Interviewer: The target is a plant cytochrome c oxidase copper chaperone: MSTSQGTSSVTQAASTQESKPKKKICCACPDTKRLRDECIVEHGPEHCGKWIEAHLRCLRSEGFNV

The starting binder is a nanobody: QVQLQESGGGLVQAGGSLRLSCAASGSSSIIIIMGWYRQAPGKQRELVAAITEKGTKHYANSVKGRFTISRDNAANTVYLQMNSLKPEDTAVYYCNVVLEGPNARLEPYWGQGTQVTVSS

A model of the two together, with the target as the first chain:
Amino acid sequence: MSTSQGTSSVTQAASTQESKPKKKICCACPDTKRLRDECIVEHGPEHCGKWIEAHLRCLRSEGFNV
Amino acid sequence: QVQLQESGGGLVQAGGSLRLSCAASGSSSIIIIMGWYRQAPGKQRELVAAITEKGTKHYANSVKGRFTISRDNAANTVYLQMNSLKPEDTAVYYCNVVLEGPNARLEPYWGQGTQVTVSS
């Protein structure tokens, strides 16, 4: 009876994010990280929003809460 | 929380060389970009050179071929080798680092600056 709300509070099941590949955030999504960083050294971060967002989207797809 | 210690500035005659260093301490976050900016009196601060964690470099056109940026990731230290110095290189040089903090947020930090003076 407490199936939906009570057991969902056992977010230890949400820690099932551990079923995804366990890379550290610094090392995940290397292609978008490189594109972001190369844009920033050339143009500054204020001109690189699309690459910053692309990297964030890749990290989210890998299970990071960003 | 990041502390930046700049060194290597000073007075040098035109045609001479200086090597700037900037060591970053006090952070466990990855420093994704390290670089140097400069500001001469009455002018806006301008990028001189920057380098990514993987070693990709960018230089302002005014210093290409004369300045070389490098970094030592184990020491969290960036270097700027300045050769063939000209009086127009006279400026305060600022170390800049960009950290990737929590949630992949990018956080810039700046040094206090070191004076470089090139006499003719």

Where do they meet?

Designer: Mainly along the target helix carrying Lys33, Arg36, Asp37, Glu38, Ile40, Val41 and Glu42, which all three binder CDR loops touch. Numbering is sequential along each chain, not by an antibody scheme. All structures and outcomes here are computed predictions, plausible but unconfirmed by measurement. Each mutant is built on and compared with the reference, the best design so far.

Interviewer: What do H58F in CDR2 and E100Q in CDR3 do?

Designer: His58 rests on target Val41 and Glu42, and Glu100 forms a salt bridge with target Arg36. Predicted binding is about unchanged, so the reference stays. In a shifted pose, Phe58 meets target Glu38 and Val41, while Gln100 hydrogen-bonds to Arg36, perhaps standing in for the bridge.

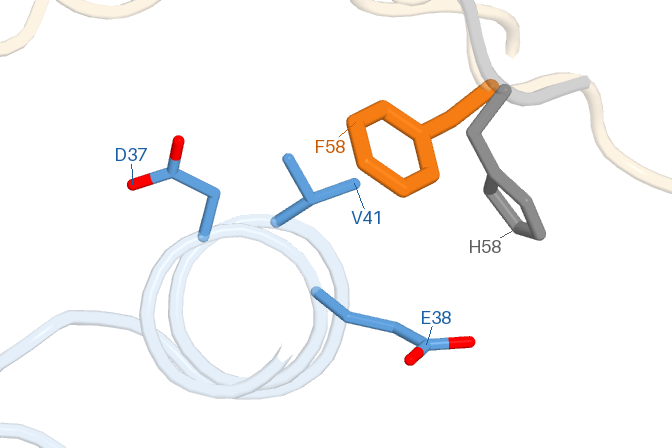
H58F near target Asp37, Glu38 and Val41, with the old binder overlaid on the new pose (old side chain gray, new orange, target blue). Dashes in these pictures mark polar contacts in a single prediction; a bond that most other predictions lack is treated as absent in the text.

Interviewer: And I33M, I51L and T52W?

Designer: CDR1's Ile33 covers target Ile40 and Val41. In CDR2, Thr52 contacts target Asp37 and Val41, and Ile51 grazes the latter. Predicted binding is far weaker. No reliable pose emerges, though crowding around Val41 is plausible.

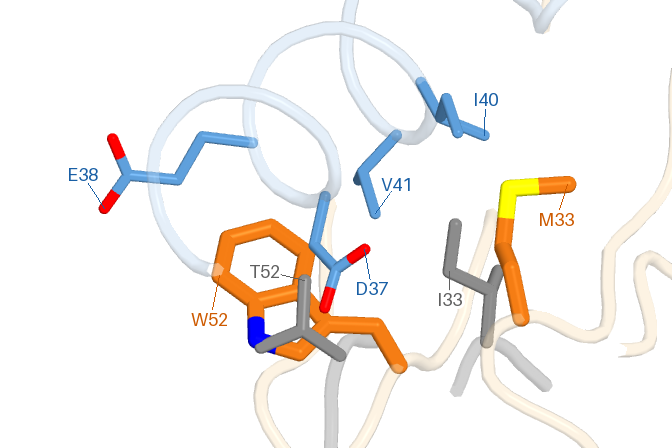
T52W and I33M beside target Asp37, Glu38, Ile40 and Val41.

Interviewer: What about I32P, T52N and N103Y?

Designer: Ile32 and Thr52 share target Asp37, while CDR3's Asn103 skims target Leu56 and Val66. This mutant is predicted to bind much more weakly. Pro32 hardly reaches Asp37, Asn52 keeps only Val41, and binder Thr56 loses its hydrogen bond to target Glu38, suggesting a loosened hold on the helix.

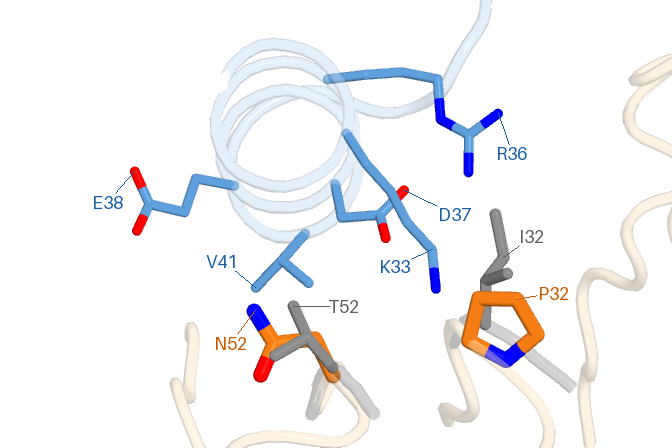
T52N and I32P near target Asp37, Glu38 and Val41.

Interviewer: How do I33W, A50L and E100R fare?

Designer: Ile33 and Ala50 lie against target Val41, and Glu100 pairs with target Arg36. The changes are predicted to destabilize the complex severely. There is no dependable pose, but added bulk and repulsion between arginines could both contribute.

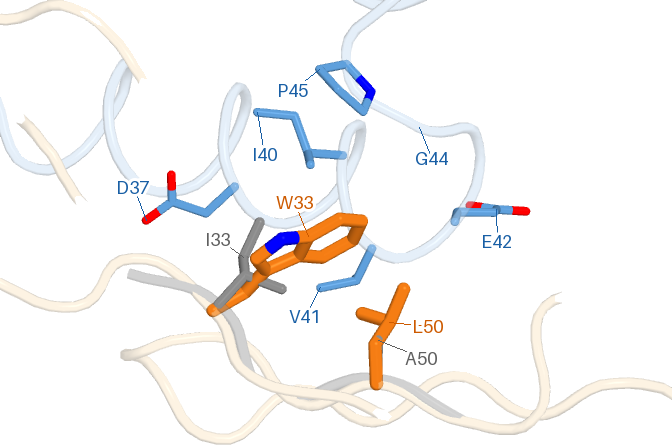
I33W and A50L overlaid on the earlier pose, near target Ile40, Val41 and Glu42.

Interviewer: E100Y with A104Q?

Designer: Glu100 holds that salt bridge, and Ala104 lightly touches target Ile25, Arg36, Leu56, Leu59 and Val66. Predicted binding is much weaker. The pose is uncertain, though tyrosine's lack of negative charge may matter.

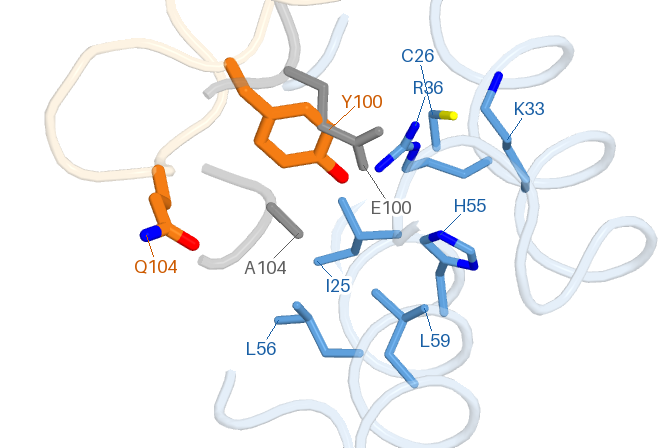
E100Y and A104Q overlaid on the earlier pose, near target Ile25, Arg36, Leu56 and Leu59.

Interviewer: What happens with A50Y and T52K?

Designer: Both original residues sit against target Val41. The pair is predicted to destabilize the complex greatly. Tyr50 keeps that contact and Lys52 forms a salt bridge with target Asp37, but binder Ile32 and Thr56 lose their contacts. Larger side chains may displace their neighbors.

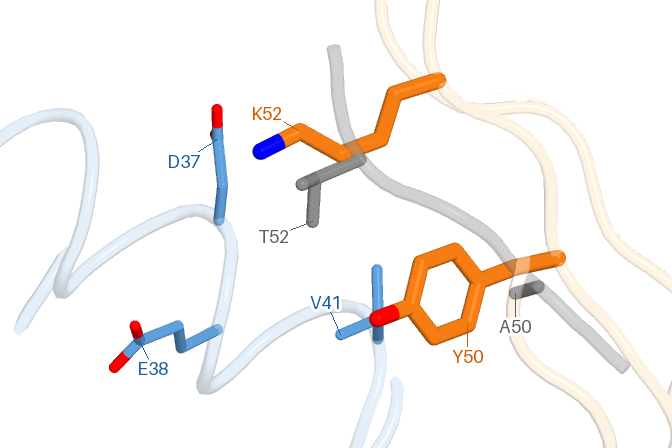
T52K and A50Y beside target Asp37, Glu38 and Val41.

Interviewer: And I33M with A104Y?

Designer: Ile33 lies on target Ile40 and Val41, and Ala104 borders the target's hydrophobic patch around Leu56. The mutant is predicted to bind far more weakly. Met33 keeps both partners and Tyr104 reaches target Ile25 and Val66, but the pose moves and binder Thr56 leaves target Glu38, possibly to accommodate the bulk.

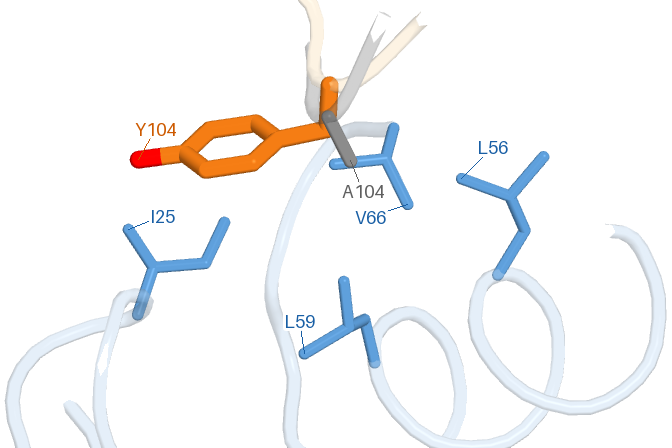
A104Y near target Ile25, Leu56, Leu59 and Val66.

Interviewer: What of I32Q and N103I?

Designer: Ile32 leans on target Asp37, and Asn103 skims target Leu56 and Val66. Predicted binding is weaker. Both replacements make only glancing contacts. Reduced packing at position 32 might contribute, but the contacts leave the cause unclear.

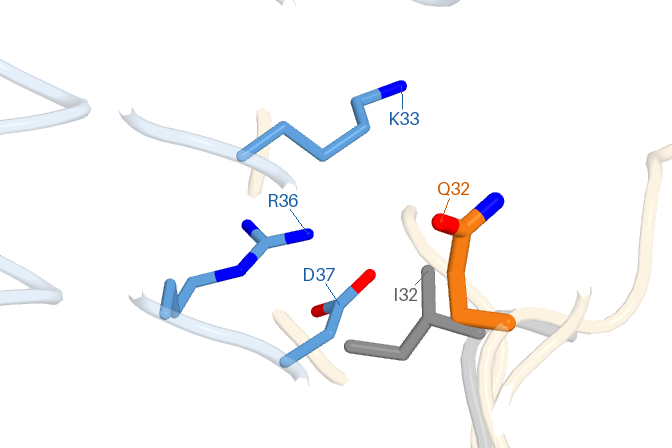
I32Q near target Lys33, Arg36 and Asp37.

Interviewer: How about L99A and P108Q?

Designer: Neither original CDR3 residue touches the target steadily. The pair is predicted to stabilize the complex, and this mutant becomes the reference. Binder Gln108 and Val98 now meet target Pro45, and Ile33 adds target Asp37, although Thr56 loses target Glu38. The added foothold on the Pro45 loop may explain the gain.

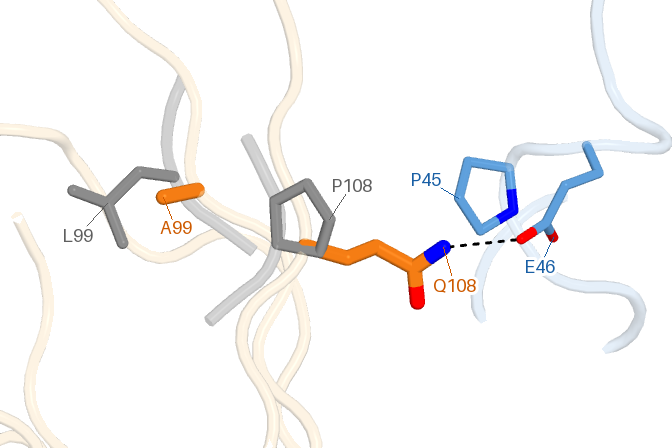
P108Q and L99A with target Pro45 and Glu46.

Interviewer: What do S29D, I33V and N103Y do?

Designer: Ser29 has no lasting contact, Ile33 touches target Asp37, Ile40 and Val41, and Asn103 brushes target Ile25 and Val66. The mutant is predicted to bind more tightly, so all three changes join the reference. Val33 keeps Ile40 and Val41, Asp29 stays free, Tyr103 touches only lightly, and binder Thr56 regains target Glu38. The smaller valine may seat the helix better, but its effect is not isolated.

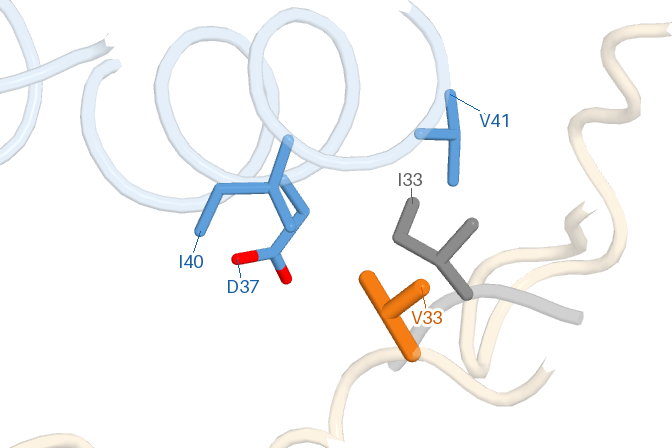
I33V beside target Asp37, Ile40 and Val41.

Interviewer: And I32P, E53S and T56V?

Designer: Ile32 contacts target Asp37, Glu53 forms a salt bridge with target Lys33, and Thr56 meets target Glu38. Predicted binding is similar, and the reference stands. The bridge disappears, but Val56 keeps Glu38. New contacts from binder Val33 to target Asp37 and binder Val98 to target Ile40 may compensate.

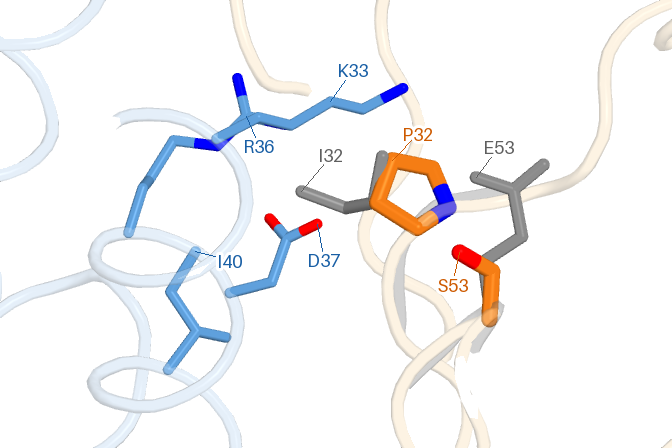
I32P and E53S near target Lys33, Arg36 and Asp37.

Interviewer: T56G, E100W and P102S?

Designer: Thr56 rests on target Glu38, Glu100 pairs with target Arg36, and Pro102 grazes target Ile25. These changes are predicted to destabilize the complex sharply. Trp100 reaches target Ile25, Leu56 and Leu59, but the bridge is gone, binder Leu106 leaves Arg36, and Gly56 loses Glu38. Hydrophobic contact apparently cannot cover those losses.

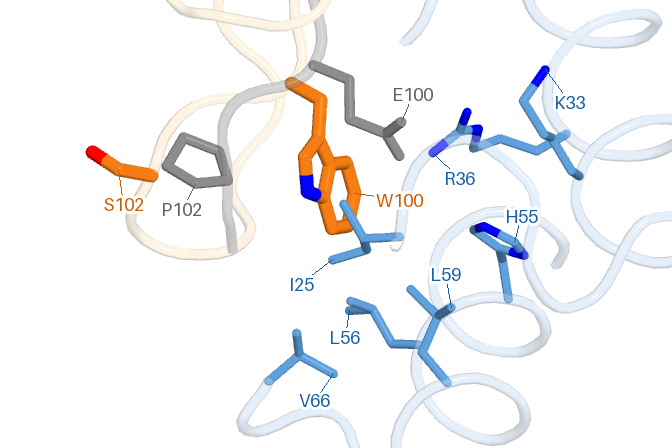
E100W and P102S near target Ile25, Arg36, Leu56 and Leu59.

Interviewer: What about T52I and A104V?

Designer: Thr52 contacts target Asp37 and Val41, while Ala104 just reaches the hydrophobic patch. Predicted binding is far weaker. The isoleucine keeps both partners and Val104 presses into the patch, yet binder Thr56 loses target Glu38. Either position may lack room.

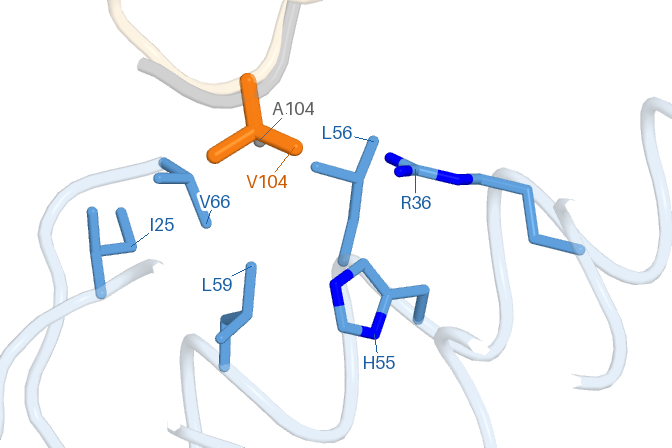
A104V near target Ile25, Leu56, Leu59 and Val66.

Interviewer: How do V98Y, E100D and Y103S fare?

Designer: Val98 touches target Pro45, Glu100 bridges to target Arg36, and Tyr103 skims the patch. The mutant is predicted to bind much more weakly. Asp100 retains the bridge and Tyr98 adds target Ile40, but binder Gln108 loses Pro45. Tyrosine may crowd it out, or the shorter acid may strain the fit.

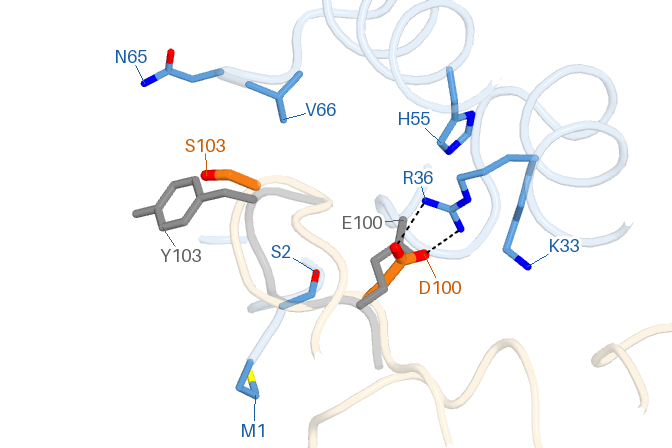
Y103S and E100D near target Arg36, Asn65 and Val66.

Interviewer: And T52M, H58M and Q108M?

Designer: Thr52 and His58 flank target Val41. In this reference, Gln108 touches target Pro45 and hydrogen-bonds to target Glu46. The trio is predicted to destabilize the complex greatly. Met52 and Met58 trade Val41 for target Glu38, and Met108 loses the hydrogen bond. Both losses probably matter.

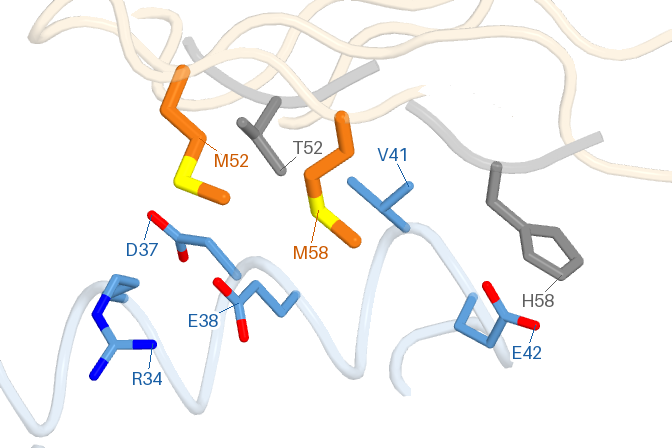
T52M and H58M beside target Asp37, Glu38, Val41 and Glu42.

Interviewer: A50I with P102V?

Designer: Ala50 sits against target Val41, and Pro102 brushes target Ile25. Predicted binding is much weaker. No trustworthy pose results, but every mutant enlarging Ala50 fares badly, suggesting a tight space.

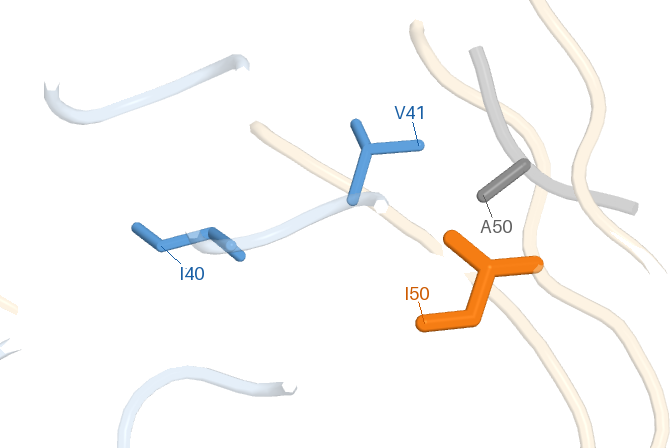
A50I beside target Ile40 and Val41.

Interviewer: What happens with I30D, I32P and P102E?

Designer: Ile30 and Pro102 graze target Cys26 and Ile25 respectively, and Ile32 contacts target Asp37. The mutant is predicted to bind about as tightly, and is not kept. Asp30 gains a salt bridge to target Lys33, Pro32 touches lightly, and Glu102 has no steady partner. An exposed bridge may add little.

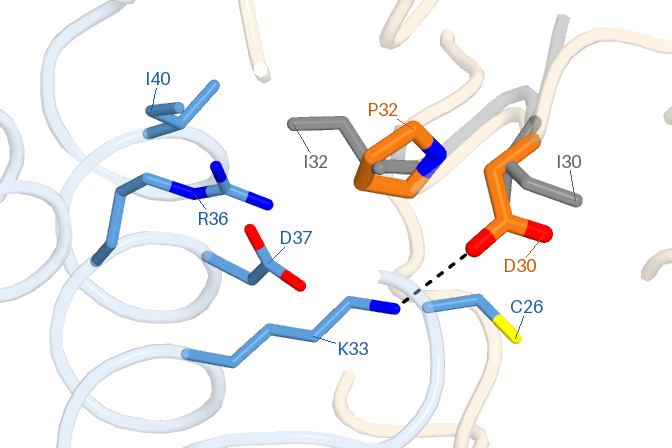
I32P and I30D near target Cys26, Lys33 and Asp37.

Interviewer: What of H58I and E100D?

Designer: His58 covers target Val41 and Glu42, and Glu100 pairs with target Arg36. Predicted binding is far weaker. The bridge survives, but Ile58 keeps only Val41, binder Ala50, Thr52 and Thr56 lose contacts, and binder Glu53 nears the like-charged target Asp37. CDR2 seems to sit less well.

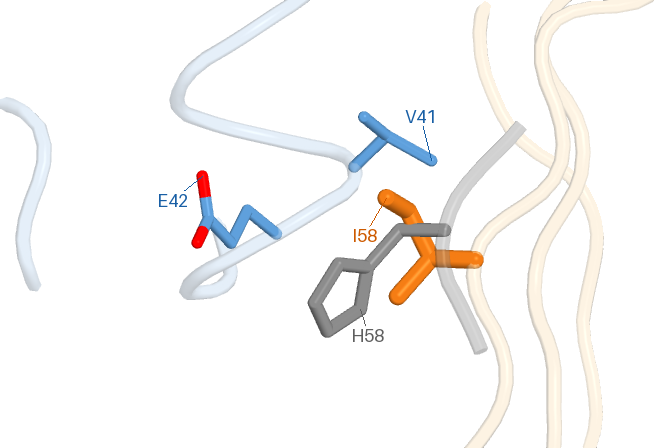
H58I beside target Val41 and Glu42.

Interviewer: And I32P with T56V?

Designer: Ile32 meets target Asp37, and Thr56 meets target Glu38. Predicted stability is essentially unchanged, so the reference remains. Pro32 makes lighter contact and Val56 keeps Glu38, while binder Val33 and Val98 gain contacts. Valine's similar shape probably lets it replace threonine.

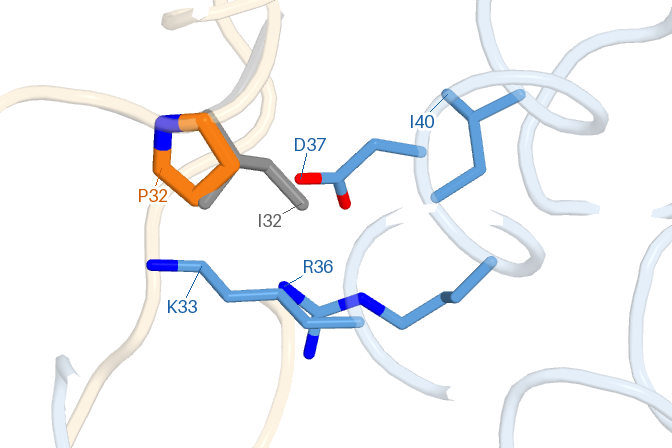
I32P near target Lys33, Arg36, Asp37 and Ile40.

Interviewer: Which design is best overall?

Designer: The one carrying S29D, I33V, L99A, N103Y and P108Q, predicted to bind far more tightly than the start, with a confidently modelled interface: QVQLQESGGGLVQAGGSLRLSCAASGSSDIIIVMGWYRQAPGKQRELVAAITEKGTKHYANSVKGRFTISRDNAANTVYLQMNSLKPEDTAVYYCNVVAEGPYARLEQYWGQGTQVTVSS

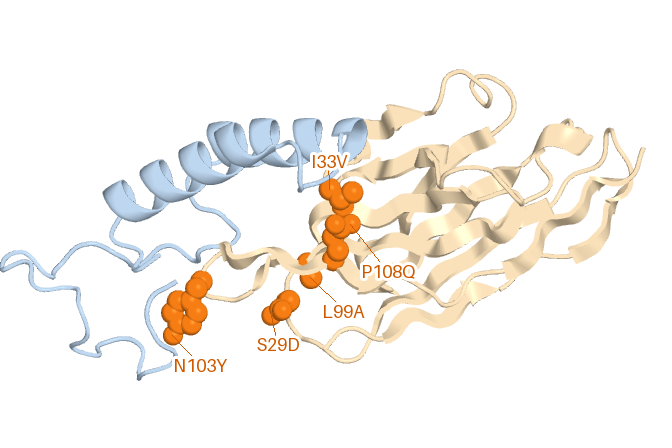
The final complex, with the target pale blue, the binder pale orange and changed side chains as orange spheres.

Interviewer: So what does this target want?

Designer: The predictions favor compact side chains around target Ile40 and Val41: binder Val33, Ala50 and Thr52, with a ring at position 58 alongside. They favor a long polar partner for target Arg36, namely Glu100 or possibly glutamine, supported by binder Leu106. At the target's Pro45 and Glu46 loop, they favor binder Val98 for packing and Gln108 for packing and hydrogen bonding. Binder positions 32, 53 and 56 tolerate proline, serine and valine respectively.

They disfavor enlarging binder positions 33, 50, 52 or 104, and placing aspartate, arginine or an aromatic residue at 100. Because the changes come in groups, these preferences are inferences. Across the mutants, an extra contact seldom helps when it disturbs the fit along the helix.